Researcher: The target is SacglDRAFT_03164, a UPF0311 protein from Actinomycetota, or possibly one domain of it. The site spans a helix, neighbouring strands and their loops, mixing hydrophobic and charged side chains.

Target: MELPGLELERIARVHVELGDVLSVGPTAGGVRRVVPIVGGRVDGDRLHGEILPGGADWQLVHDDGSTTIDTRYIARTDDGAVVYLATSGVRHGPDAVIRRVAAGETVDPREYYFRLGVRIESGDERYAWLSRTVFVATAARLADAVVYDLYALA

Starting binder, 90 residues: SRDKKLLSAYMLEFVDYLEEEFKKALREGKKLTADVMRKIAEEAAKAFAKIAKKALKAKGEDISEDEIVAFLRRHKDDIADFLYIQLKRQ

Structure prediction before any mutation:
């Protein structure tokens, strides 16, 4: 039995604006860091709009320096639909590189690993296809933002 | 922000600087209570800001010691987290 091939279609560039970290500090599972989302944009032919404030990335930094990403936020499309976005993933790399990235230094994203699974939902019929699609992303951490390329698994 | 982009590398250098200041205090027999650590961190931030200002001026950036101290104070949660993670990996 042959399964379908793995194909990716680029959907959008997403720019997520971040606020200052709110650190919970060390816990049994790692250092809990909550990074507010304060705005941003989604820019793609089939999906474009603005990111609303109120979301956050509920990060967990492990003893080995790797970070588990766990984000939920809302966007409003330019034509008025409300879209829920949730991301989950991993950021890691060589210790020296990851320290620079975590401090807000811009580092070539090919020097570290930052990958997301993305779930997107809307009750607007124009965007119902989002709920029936699996998304992944490659991402970069900037000083006050995350930027990522969103891909549909076709 | 401009300050985050400009000063991020110095934040990491300050983490290393502050770690050494705590180790120095321990070698001198001090007990690192919360109050002692806070005082050490404030004095370390002021001392480090002088070093960072000089280095930044050599790179063509004119930023005051007070602005550097304010940046370190604003990002104290990041600094504490970075220090904790750094110590756990040793």
């Amino acid at each position: 039995m042959e399964l379908p091939g793995l194909e990716l279609e680029r959907i959008a560039r997403v720019h997520v604006e971040l606020g200052d970290v709110l650190s919970v500090g060390p816990t049994a599972g790692g250092v809990r860091r909550v990074v507010p989302i304060v705005g941003g944009r989604v820019d793609g032919d089939r999906l474009h709009g603005e990111i609303l404030p109120g979301g956050a990335d509920w990060q967990l930094v492990h003893d080995d320096g790797s970070t588990t990403i766990d984000t939920r936020y809302i966007a409003r499309t330019d034509d008025g639909a409300v879209v829920y976005l949730a991301t989950s993933g991993v950021r890691h790399g060589p210790d020296a590189v990851i320290r620079r990235v975590a401090a807000g230094e811009t580092v070539d994203p090919r020097e570290y690993y930052f990958r997301l699974g993305v779930r997107i939902e809307s009750g607007d019929e124009r965007y119902a296809w989002l709920s029936r699609t699996v998304f992944v992303a490659t991402a970069a951490r900037l000083a006050d933002a995350v930027v990522y390329d969103l891909y549909a698994l076709a | 922000s401009r300050d985050k982009k400009l000063l991020s590398a110095y934040m990491l250098e300050f983490v290393d600087y502050l770690e050494e200041e705590f180790k120095k205090a321990l070698r001198e027999g001090k007990k690192l209570t919360a109050d002692v650590m806070r005082k050490i961190a404030e004095e370390a931030a002021k001392a480090f800001a002088k070093i960072a200002k000089k280095a930044l001026k050599a790179k063509g950036e004119d930023i005051s010691e007070d602005e550097i101290v304010a940046f370190l104070r604003r990002h104290k949660d990041d600094i504490a987290d970075f220090l904790y993670i750094q110590l756990k990996r040793q």

What are the answers based on?

Modeller: Structures and outcomes alike are computed, so they are forecasts of binding rather than measurements. The starting binder cannot be placed reliably on the target.

Researcher: What does Lys88→Arg do, in the binder's third helix?

Modeller: The ranking is essentially unchanged, so Lys88 stays. The arginine forms a salt bridge with the target's Asp63, but lysine is also positive, and its own contacts are uncertain at this stage.

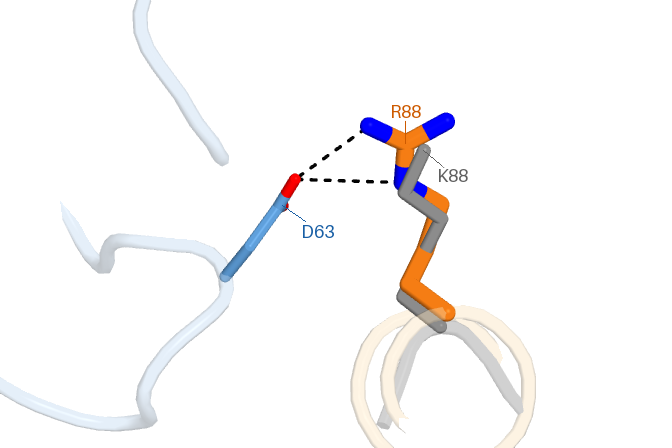
Lys88→Arg beside the target's Asp63, with the old side chain in gray, the new in orange and target residues in blue. Here and below, any dashes link polar atoms that lie close in one sampled model; only those that persist from model to model count as bonds in the text.

Researcher: And Asp77→Asn, in the same helix?

Modeller: That mutant ranks worse and is dropped. The substitution removes a negative charge, but neither version settles convincingly on the target, so contacts cannot explain the result.

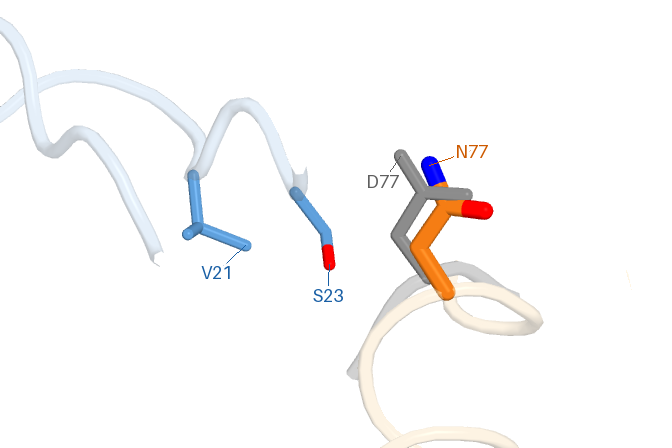
Asp77→Asn with the target's Val21 and Ser23.

Researcher: What about Phe82→Val, further along?

Modeller: There is no real predicted change, and Phe82 remains. With the placement uncertain both before and after, this says little about whether an aromatic ring is useful here.

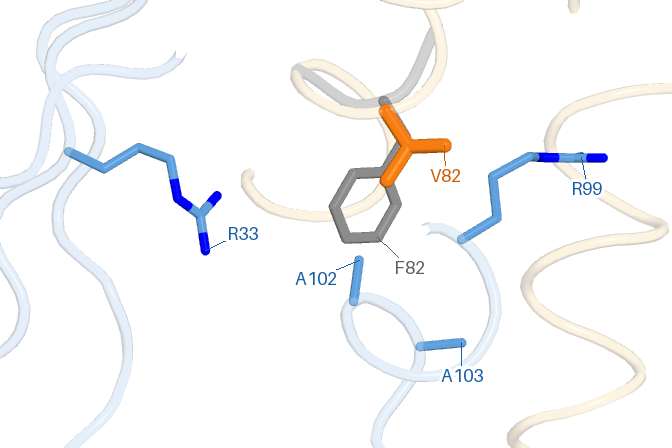
Phe82→Val with the target's Arg33, Arg99, Ala102 and Ala103.

Researcher: How does Ala9→Gly fare, in the first helix?

Modeller: It brings a predicted gain and becomes the best design so far. The binder now has a credible placement, with Gly9 just grazing the target's Glu105. Losing a methyl group might allow a closer approach, but so faint a contact explains little.

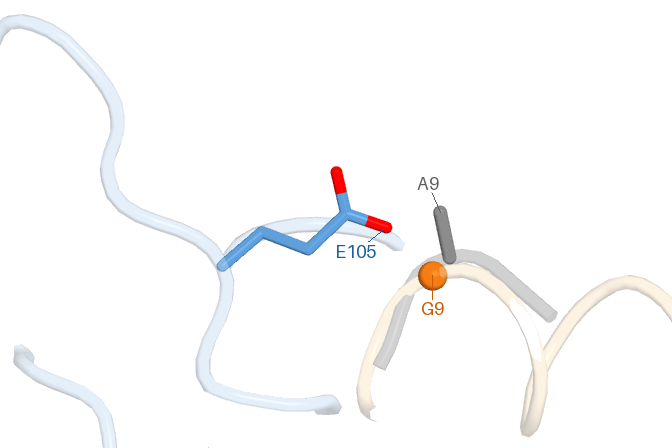
Ala9→Gly near the target's Glu105.

Researcher: Suppose Ser8→Pro in the first helix is combined with Tyr84→Arg in the third.

Modeller: The predicted loss is large, and neither is kept. Ser8 rests against the target's Ala103, and Tyr84 covers its Pro26 and Val31, whereas the mutant has no dependable placement. Proline can disrupt a helix, and arginine puts a charge where a ring meets hydrophobic surface, so either could be responsible.

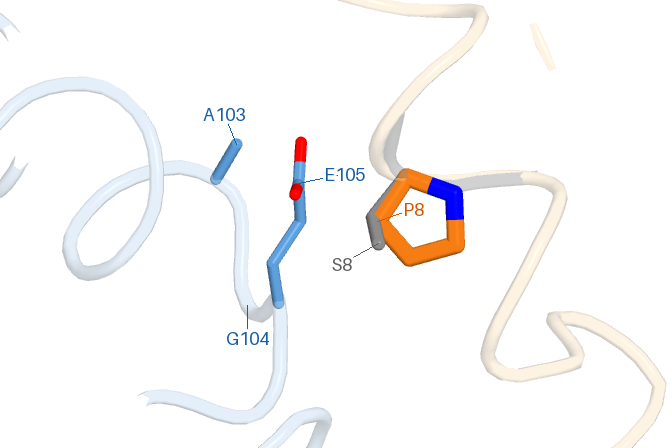
Ser8→Pro, laid onto the earlier design's pose, with the target's Ala103, Gly104 and Glu105.

Researcher: What happens with His75→Tyr, in the third helix?

Modeller: The modelled interaction gets much stronger, making this the best design so far. His75 only brushes the target's Asp20, while Tyr75 lies against its Ala103 and Gly104, small residues that plausibly leave room for a broad ring.

The whole binder shifts as well. Its Val15 meets the target's Arg99, its Glu19 forms a salt bridge with that arginine, and its Met37 reaches the target's Pro26. Meanwhile, its Ser1 and Lys4 leave the region around the target's Asp144, ending a close approach between Lys4 and the like-charged target Arg141. The benefit probably reflects this rearrangement as well as the ring itself.

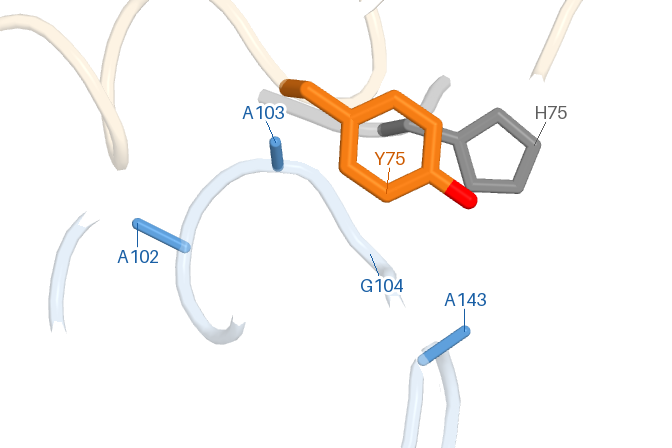
His75→Tyr, with the old binder laid onto the new pose, beside the target's Ala102, Ala103, Gly104 and Ala143.

Researcher: How about Thr33→Leu in a binder loop, together with Arg89→Tyr at the end of the third helix?

Modeller: The pair ranks far worse and is discarded. Thr33 has no consistent target contact, while Arg89 forms a salt bridge with the target's Asp95 and a hydrogen bond to the backbone of its Asp64. The mutant can no longer be positioned with confidence. Tyrosine may fit that acidic spot poorly, or leucine may disturb the binder's loop, and the two cannot be separated.

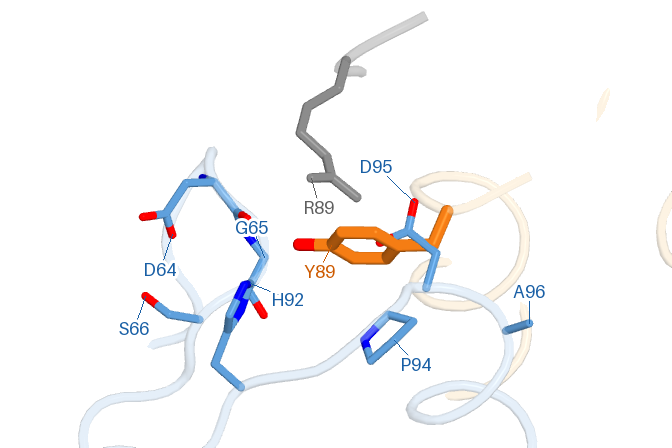
Arg89→Tyr, laid onto the earlier design's pose, near the target's Asp64, Gly65 and Asp95.

Researcher: And Leu12→Gln in the first helix, with Asp78→Phe in the third?

Modeller: This gives a predicted loss, so both are left behind. Leu12 leans on the target's Arg100, but glutamine only skims that area. Phe78 still touches the target's Arg33 and Ala102, yet gives up the aspartate's salt bridge to Arg33 and its contact with the target's Val21. The binder's Phe82 also moves from Arg33 and Val61 toward Asp95 and Arg99 on the target. Lost hydrophobic contact at position 12 and crowding at 78 are both possible causes.

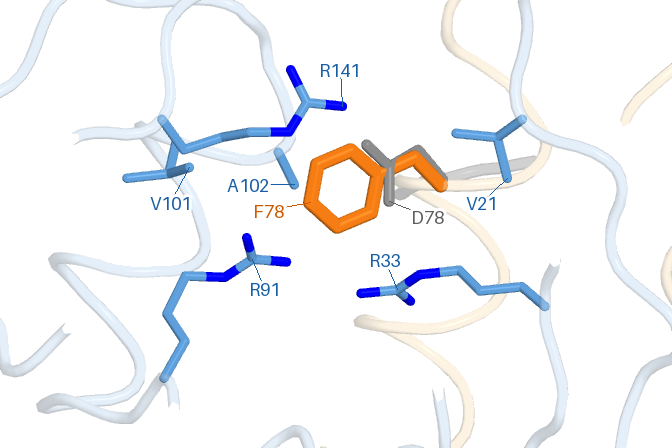
Asp78→Phe among the target's Val21, Arg33 and Ala102.

Researcher: What does the conservative Val15→Leu do, in the first helix?

Modeller: The modelled interaction gets weaker, and Val15 stays. Both side chains touch the target's Arg99. Although new salt bridges appear elsewhere, the binder's Tyr75 loses the target's Ala103 and Gly104. The longer leucine may nudge the binder out of its fit.

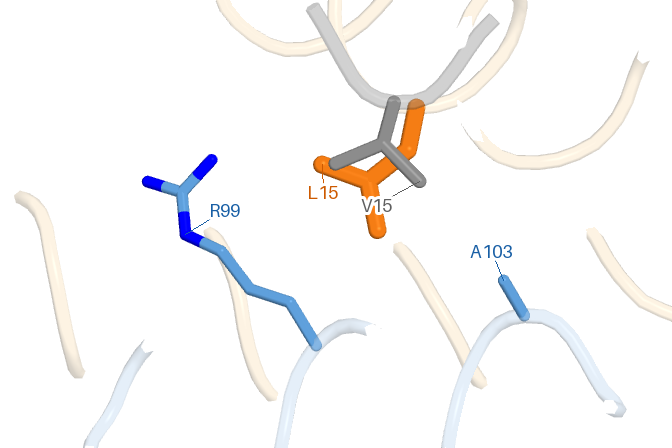
Val15→Leu beside the target's Arg99 and Ala103.

Researcher: What comes of Asp81→Tyr, in the third helix?

Modeller: It ranks about level and is not adopted. Asp81 hydrogen-bonds to the target's Ser23, touches its Val31 and pairs with its Arg33. Tyrosine trades the polar bonds for a broader contact across the target's Ser23, Gly25, Pro26 and Val31. With other contacts forming and breaking elsewhere, the exchanges appear to cancel.

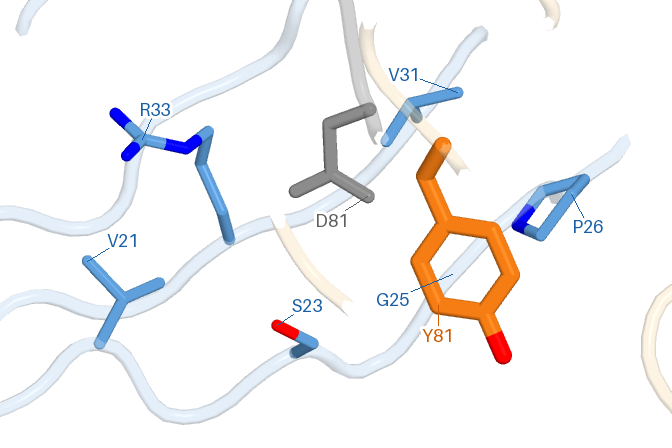
Asp81→Tyr with the target's Ser23, Gly25, Pro26, Val31 and Arg33.

Researcher: And Arg89→Val on its own?

Modeller: The modelled interaction holds roughly steady, and Arg89 is retained. Valine gives up the bonds to the target's Asp95 and Asp64 and hardly reaches its Asp63. Those bonds therefore seem dispensable, and their removal alone is unlikely to explain the large loss in the mutant with Tyr89 and Leu33.

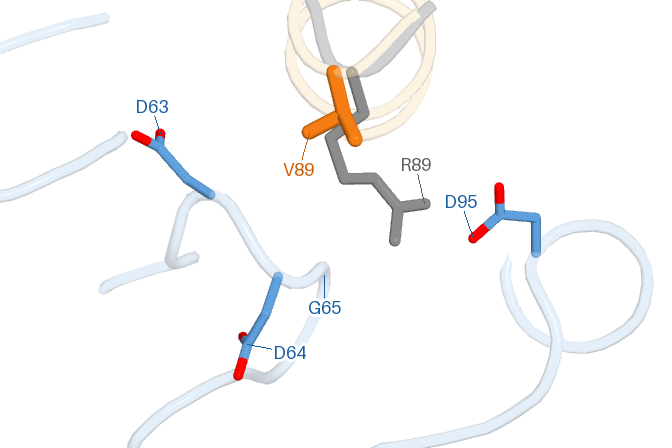
Arg89→Val near the target's Asp63, Asp64, Gly65 and Asp95.

Researcher: What about Asp78→Ser with Gln86→Glu, both in the third helix?

Modeller: Together they rank better, and this mutant becomes the best design so far. Ser78 stays against the target's Val21 and swaps the salt bridge with its Arg33 for a hydrogen bond. Glu86 turns a hydrogen bond with the target's Arg99 into a salt bridge, though it sits near the like-charged target Asp95 and loses glutamine's bond to that residue's backbone. The binder's Arg74 also gains a salt bridge with the target's Asp20. Better charge pairing may contribute, but neither substitution can be credited alone.

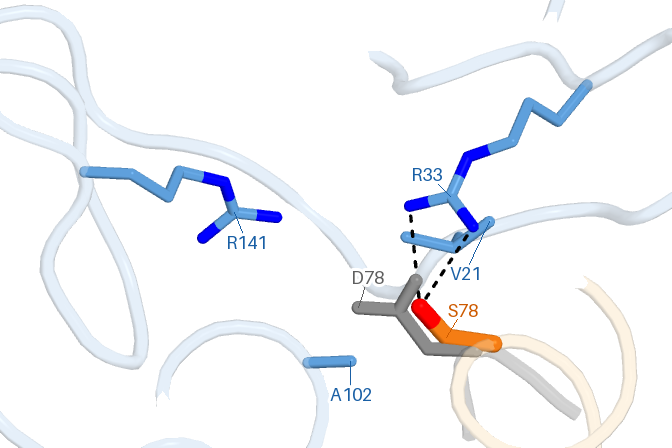
Asp78→Ser with the target's Val21, Arg33, Ala102 and Arg141.

Researcher: What if Tyr75→His and Ser78→Asp restore those two starting residues?

Modeller: A large predicted loss follows, so Tyr75 and Ser78 stay. Asp78 regains its salt bridge with the target's Arg33, but His75 leaves the target's Ala103 and Gly104 and only grazes its Asp20. The binder shifts, and its Val15, Glu19 and Met37 lose the contacts that arrived with tyrosine. Since this mirrors the single substitution at position 75, losing tyrosine is probably the main cause.

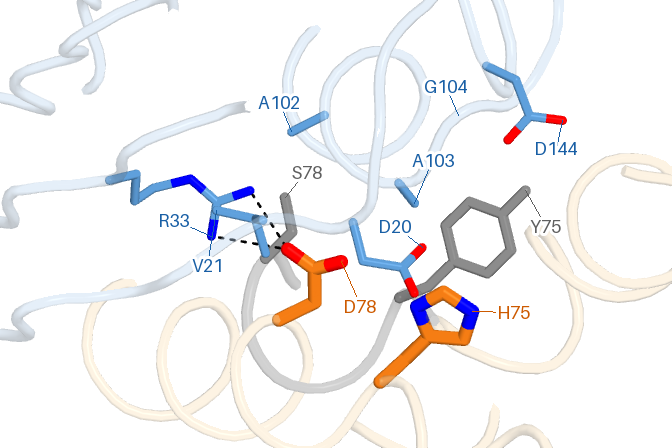
Tyr75→His and Ser78→Asp with the target's Asp20, Val21, Arg33, Ala103 and Gly104.

Researcher: How does Leu83→Phe turn out, in the third helix?

Modeller: The modelled interaction becomes much weaker, and Leu83 is kept. Leucine scarcely reaches the target's Arg99, whereas phenylalanine presses against it. However, the binder's Val15 and Glu19 lose that arginine, and its Met37 loses the target's Pro26. The ring seems to win a local contact by displacing more useful ones.

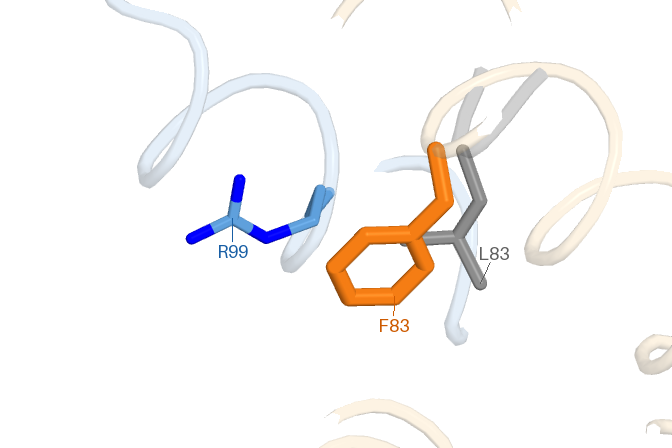
Leu83→Phe beside the target's Arg99.

Researcher: And Ile85→Lys, in the same helix?

Modeller: It ranks much worse and is set aside. Ile85 sits against the target's Val31 and Asp63. Lysine keeps those neighbours, reaches the target's Val61 and His62, and forms a salt bridge with Asp63, but the binder's Lys88 loses its own bridge to that aspartate. The lysines may compete, and a charge beside the valines is probably costly to shield from water.

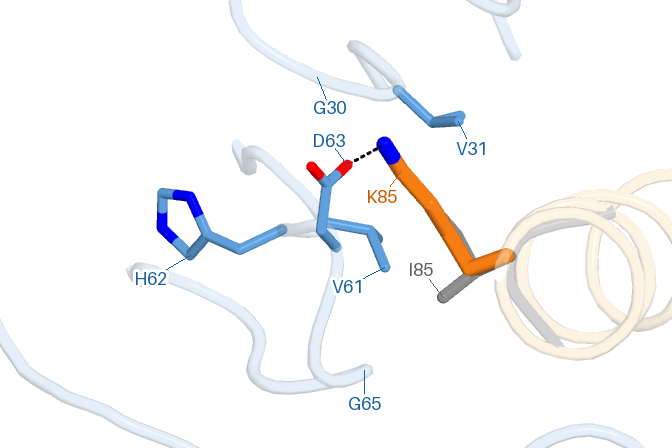
Ile85→Lys among the target's Val31, Val61, His62 and Asp63.

Researcher: Which design comes out best overall?

Modeller: The one carrying Ala9→Gly, His75→Tyr, Asp78→Ser and Gln86→Glu. It ranks far better than the start, and its predicted interface is confident.

Final binder: SRDKKLLSGYMLEFVDYLEEEFKKALREGKKLTADVMRKIAEEAAKAFAKIAKKALKAKGEDISEDEIVAFLRRYKDSIADFLYIELKRQ

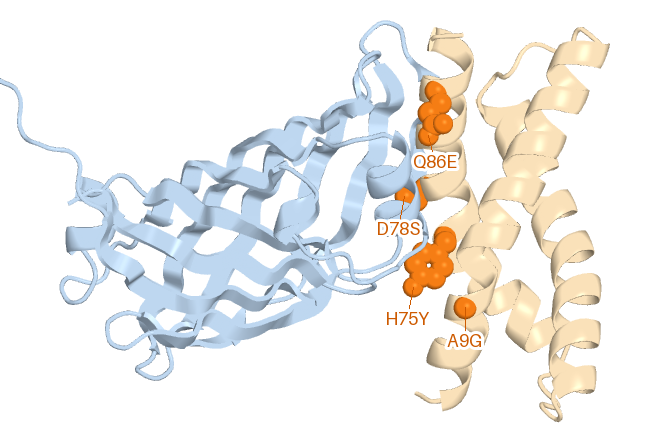
The whole final complex, with the target pale blue, the binder pale orange and side chains that differ from the start as orange spheres.

Researcher: So what does this target want from a binder?

Modeller: The predictions favor an interface carried by the binder's third helix, supported by the first. The clearest preference is for tyrosine over histidine at 75, against the target's Ala103 and Gly104. Glycine at 9 also helps, for less evident reasons.

Hydrophobic side chains cover much of the site: Ile79 and Phe82 around the target's Ala102, Tyr84 by its Pro26 and Val31, and Ile85 by Val31, though only Ile85 has clear support from a single substitution. The target's Arg99 is best surrounded by a compact Val15 and the acidic Glu19 and Glu86, with Glu86 favored in combination with a small, polar Ser78. The binder's Arg74 and Lys88 complement the target's Asp20 and Asp63, while position 81 tolerates aspartate or tyrosine, and 89 arginine or valine.

The predictions argue against extra bulk at 15 or 83 and against lysine at 85. A new contact or salt bridge is a poor bargain when it dislodges those already holding the modelled interface together.